Reshaping a minibinder against an actinomycete synthase

One phenylalanine stood out at this site: it projected from a target helix, and hydrophobic side chains from two binder helices gathered around it. The target was 2-succinyl-6-hydroxy-2,4-cyclohexadiene-1-carboxylate synthase from Actinomycetes, and its partner was a 65-residue minibinder. All structures and binding effects here were computed, not measured, and may be mistaken.

The target sequence: MHDLVCLHAAASGPATWDQVVPGLTGLGYRVHCPPLLGHLDAERRRRYPLTAFRDDVLRELDERGLDRVTLVGHSLGGYVASLVASAAPDRVARLVLEEMPVPPRNSGDAPASRKQAGAAAMRVFAFLNRKKCDPALFREVVAAFREPQPQWWDDLPAITAGTLVLAGGGRSHLDQSRYELFVRSVPGAAVVTVPAGHRIHHHAPERWLAAVSGFLAPV

The starting binder: MSRFDGDSRYELAFFRRLRRVARRRLRNDDDDDDDDEEDEFRNLFDIFFGWLIDGNDNFDRSFRR

That phenylalanine was Phe125, surrounded by the binder's Phe14, Leu18, Phe41, Leu44, Phe45 and Phe48. Binder Phe49 and Ile53 met target Phe145, while binder aspartates paired with target Arg178 and Arg199. Each step mutated the best design so far, initially this starting binder.

Step 1. Per the model, Arg42→Glu with Asn56→Asp probably left recognition of the target intact. Glu42 turned a like-charge encounter with target Arg199 into a salt bridge, and Asp56 paired with target Lys115. But binder Asp39 and Asn43 lost their bonds to that arginine, perhaps cancelling the gain. Neither mutation was kept.

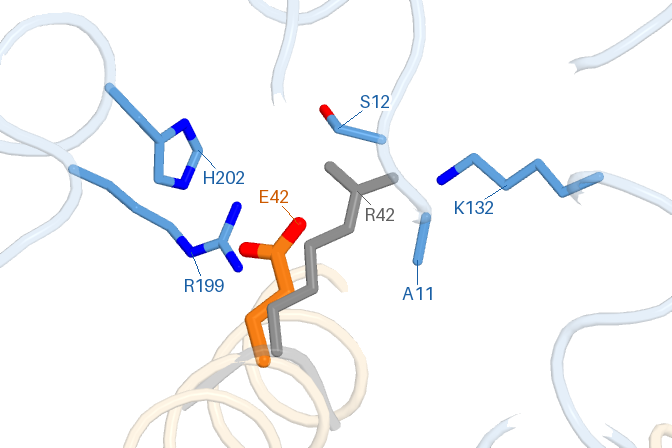
Arg42→Glu near target Ser12 and Arg199, with the old side chain gray, the new one orange and target residues blue. The close-ups each come from a single predicted structure, whose polar contacts are dashed; a bond that most other predictions lack is treated as absent in the text.

Step 2. The mutations were Arg3→Leu, Phe14→Leu and Ala22→Gly, and the predicted hold was neither tighter nor looser. Position 3 made no lasting contact either way, Leu14 let go of target Phe125, and Gly22 only grazed target Leu128. New bonds to target Lys115 may have compensated. The starting design stayed.

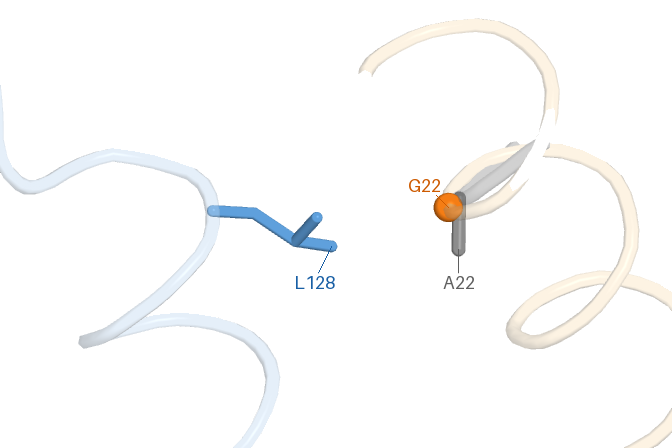
Ala22→Gly beside target Leu128.

Step 3. Carrying Asp46→Thr, Asp54→Phe and Gly55→Trp, the binder was predicted to bind far worse than the best design so far. The aspartates had paired with target Arg199 and Arg178, whereas Gly55 had no steady partner. Losing both salt bridges was a plausible cause, but the variant could not be placed reliably.

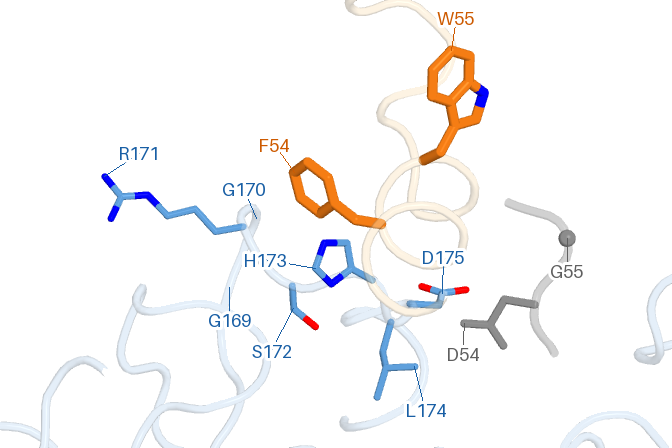
Asp54→Phe and Gly55→Trp, laid onto the earlier pose, near target Gly169 through Asp175.

Step 4. In the model, Glu11→Val with Arg24→Gly probably impaired recognition. Neither position held the target before or after, so the contacts did not explain this. Glycine may have destabilized the binder's first helix.

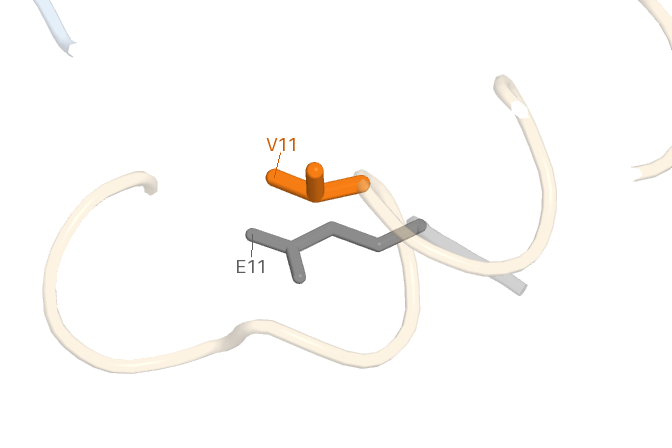
Glu11→Val, with no target residue near enough to draw.

Step 5. Next came Phe4→His, Leu44→Asn and Ile47→Gly, and the computed hold was far looser. Leu44 had rested against target Phe125 and Ile47 against target His173, while Phe4 had no regular contact. No dependable pose emerged, though stripping hydrophobic side chains from the second helix could have been responsible.

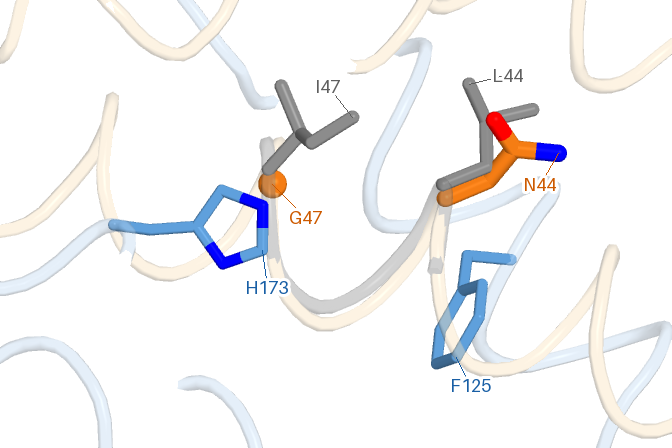
Ile47→Gly and Leu44→Asn with target Phe125 and His173.

Step 6. With Leu18→Lys, Leu52→Arg and Asn58→Asp, the binder was expected to bind far worse. Leu18 had covered target Val124 and Phe125, Leu52 had met target Val142, and Asn58 had bonded to the backbone of target Ser172. Charges may have suited these spots poorly, but the new arrangement was uncertain.

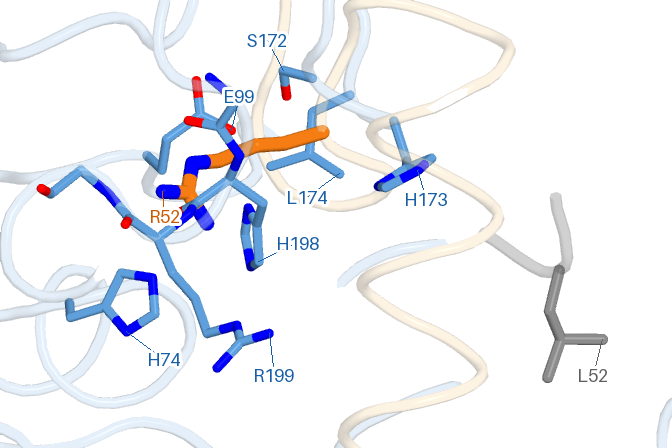
Leu52→Arg, laid onto the earlier pose, with target residues including His173, His198 and Arg199.

Step 7. According to the model, Phe48→Tyr, Leu52→Ile and Ile53→Phe probably impaired recognition. Tyr48 added a hydrogen bond to the backbone of target Gly118. Ile52 lost target Val142, which Phe53 picked up while leaving target Pro101 and Leu174. The extra bond apparently did not make up for the altered fit.

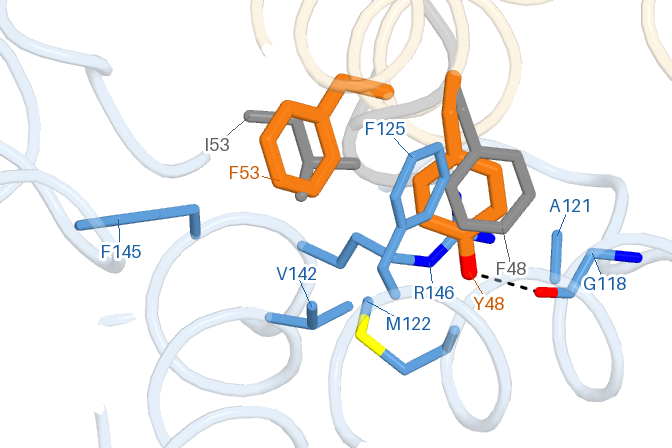
Phe48→Tyr and Ile53→Phe among target Gly118, Phe125, Val142 and Phe145.

Step 8. The mutations were Leu18→Tyr and Asp54→Arg, and the predicted hold was looser. Tyr18 bonded to the backbone of target Ala121, but binder Phe14 and Leu44 came off target Phe125, perhaps crowded by the ring. Arg54 lay along target His173 to Asp175 and gave up the salt bridge to target Arg178.

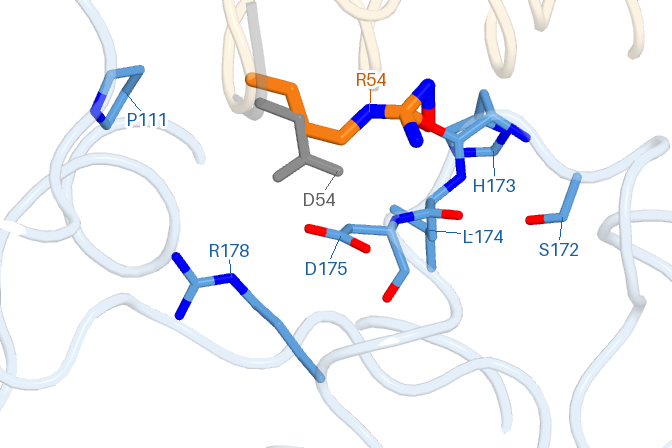
Asp54→Arg near target His173, Asp175 and Arg178.

Step 9. Carrying Phe14→Met, Asp39→Glu and Asp46→Asn, the binder was modelled as binding far worse. Phe14 had touched target Phe125, and both aspartates had paired with target Arg199. Neutralizing position 46 was one possible cause, but without a trustworthy pose the contacts could not settle it.

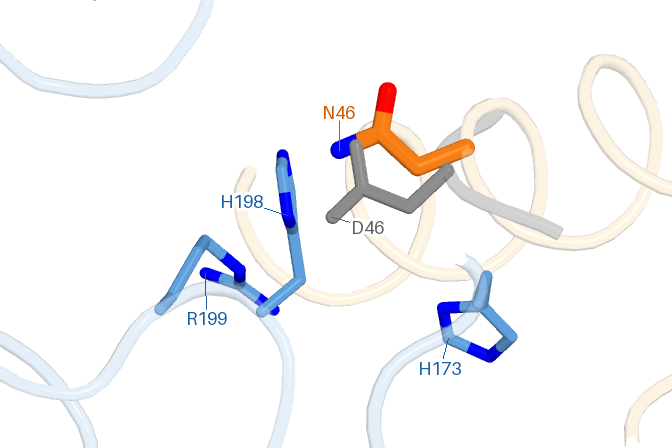
Asp46→Asn, laid onto the earlier pose, near target His173, His198 and Arg199.

Step 10. Per the model, Asp29→His, Phe45→Leu and Leu52→Tyr probably left recognition unchanged. His29 had no steady partner, and Leu45 kept target Phe125 but lost target Phe138. Tyr52 extended to target Lys115 and Gly118, possibly balancing that loss. None was carried forward.

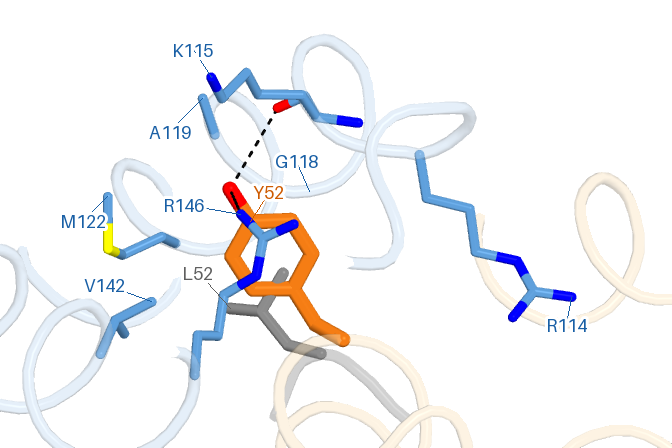
Leu52→Tyr among target Lys115, Gly118, Val142 and Arg146.

Step 11. The changes were Asp46→Leu, Phe49→Val and Ile53→Val, and the expected hold was far looser. They removed an acid facing target Arg199 and shrank two side chains that had covered the hydrophobic patch around target Phe145. Either loss could have mattered, and the variant's position remained unresolved.

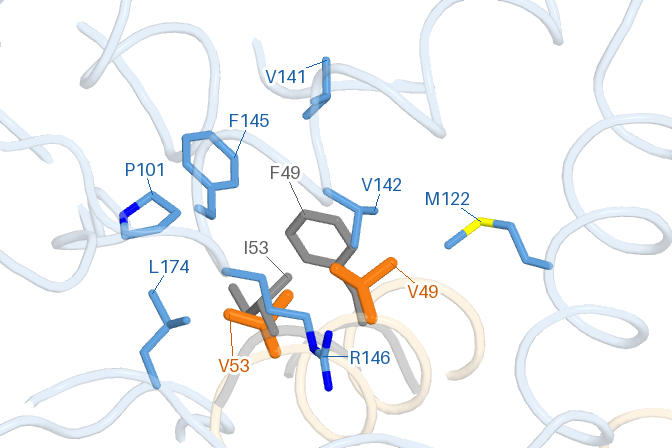
Ile53→Val and Phe49→Val near target Val141, Val142 and Phe145.

Step 12. Carrying Asp39→Glu and Ser62→Thr, the binder was predicted to bind better than the best design so far. Glu39 kept the salt bridge to target Arg199 and the hydrogen bond to target His202. Position 62 lost a glancing contact with target His173, which binder Asn56 now leaned against. Glutamate's longer reach may have helped, though the contacts changed little. Both mutations were carried forward.

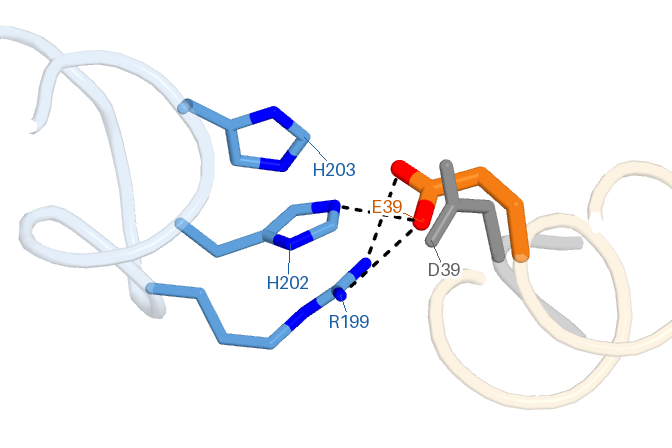
Asp39→Glu beside target Arg199, His202 and His203.

Step 13. In the model, Phe15→Leu, Arg42→Glu and Ile53→Thr probably impaired recognition severely. Position 15 gave up only faint contacts, but Thr53 lost target Pro101 and Leu174. Glu42 lost bonds to the backbone of target Ala10 and Ala11, and binder Glu39 and Asn43 lost theirs to target Arg199. Since Arg42→Glu had been tolerated in step 1, albeit in different company, the small, polar Thr53 was the likelier cause.

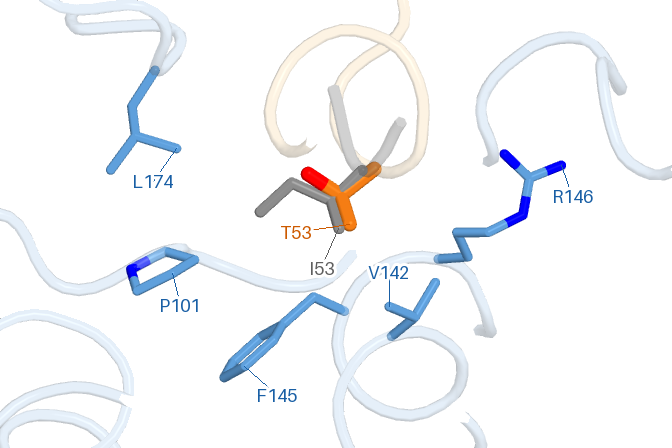
Ile53→Thr among target Pro101, Phe145, Arg146 and Leu174.

Step 14. The mutations were Phe45→Leu and Asn58→Ala, and the computed hold was looser. Leu45 retained target Phe125 but not Met122 or Phe138, and Ala58 lost the hydrogen bond to target Ser172's backbone. Leu45 had been tolerated in step 10, so either Ala58 was costly or the earlier companions had masked a penalty.

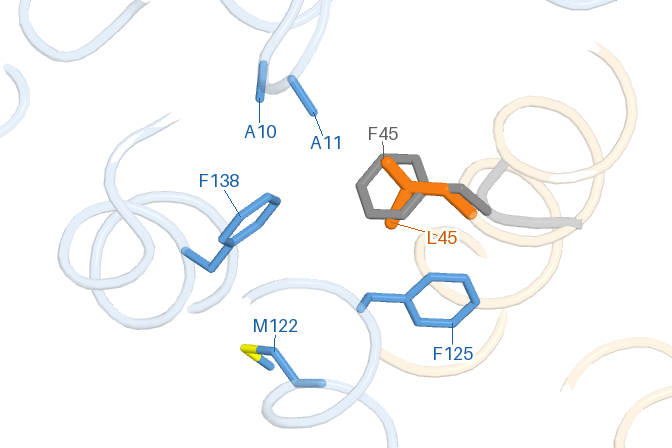
Phe45→Leu among target Met122, Phe125 and Phe138.

Step 15. With Asn43→Tyr, Phe48→Thr and Leu52→Val, the binder was expected to bind better. Tyr43 gave up a hydrogen bond to target Arg199. Thr48 still met target Ala121, Met122 and Phe125, while Val52 kept target Val142, added Gly118 and Met122, and lost a backbone bond to target Arg146. Smaller side chains may have let the helices nest more closely, though no mutation was tested alone. All three were kept.

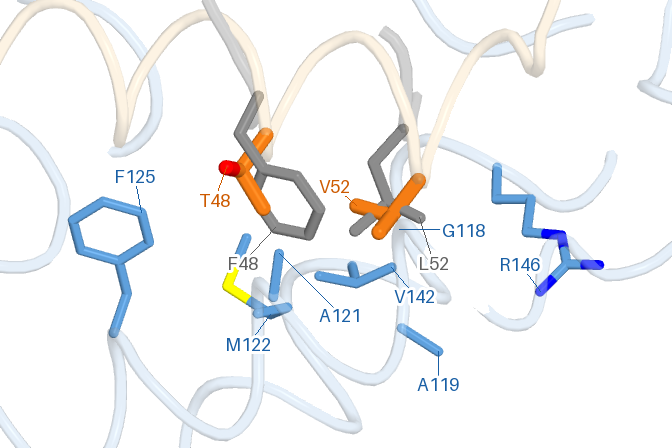
Leu52→Val and Phe48→Thr near target Gly118, Met122, Phe125 and Val142.

Step 16. According to the model, Phe45→Gln, Thr48→Phe and Asn58→Ala probably impaired recognition. Gln45 traded contact with target Met122 and Phe138 for a hydrogen bond to target Asn129. Ala58 lost the bond to the target backbone, by then at His173. Phe48 met the same partners as threonine, but binder Phe14 and Phe15 left target Ala121, perhaps displaced by its bulk.

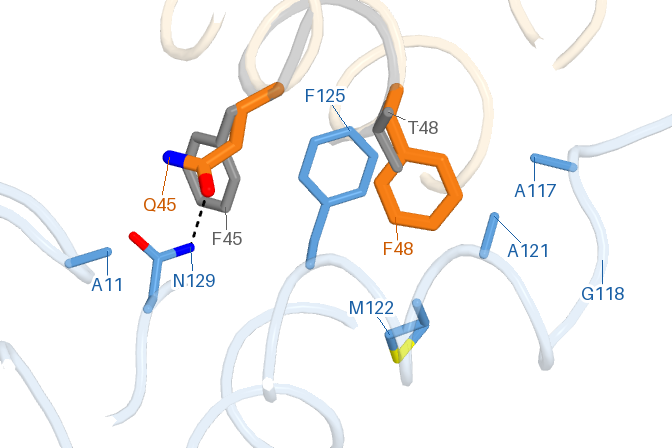
Phe45→Gln and Thr48→Phe among target Ala121, Met122, Phe125 and Asn129.

Step 17. The changes were Leu44→Val, Ile53→Val and Asn58→Ala, and the predicted hold was far looser. Val44 still reached target Phe125, but Val53 lost target Arg146, Ala58 lost its bond to target His173, and binder Phe49 slipped off target Val141. These losses plausibly added up.

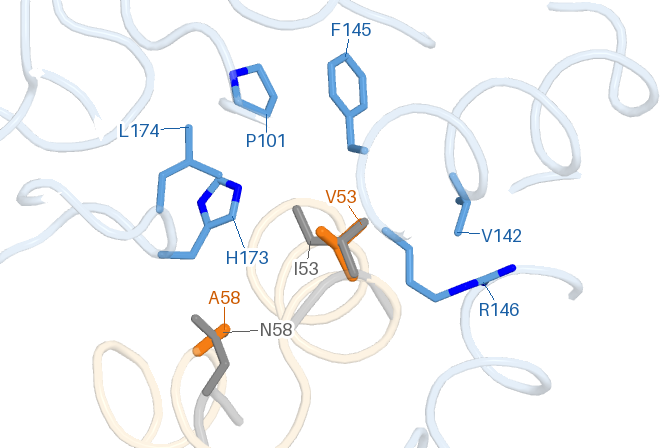
Ile53→Val and Asn58→Ala near target Phe145, Arg146 and His173.

The best design overall came from step 15 and carried Asp39→Glu, Asn43→Tyr, Phe48→Thr, Leu52→Val and Ser62→Thr. It was predicted to bind far better than the start, with a confidently modelled interface.

Its sequence: MSRFDGDSRYELAFFRRLRRVARRRLRNDDDDDDDDEEEEFRYLFDITFGWVIDGNDNFDRTFRR

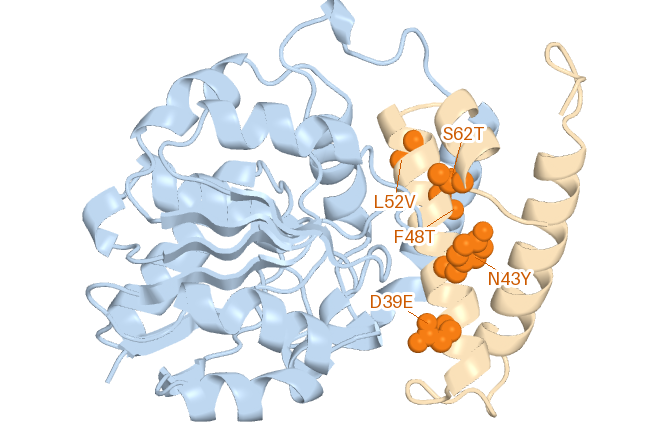
The whole final complex, with the target pale blue, the binder pale orange and the side chains that differ from the start as orange spheres.

So what did this target want? Because mutations always came in groups, the answers were inferences. The predictions favored hydrophobic binder residues around target Phe125, namely Leu18, Phe41, Leu44 and Phe45, with Phe49 and Ile53 against target Phe145. They also favored compact threonine and valine together at binder positions 48 and 52, facing target Met122, although tyrosine at 52 was tolerated.

Around that core, they favored binder Asp46 and Asp54 opposite target Arg199 and Arg178, binder Glu39 near target His202 and His203, and binder Asn58 bonded to the target's loop backbone. The changes to avoid were removing those acids or that asparagine, putting polar residues at binder positions 18 and 44, and replacing binder Ile53, where larger, smaller and more polar substitutes all accompanied weaker predicted binding.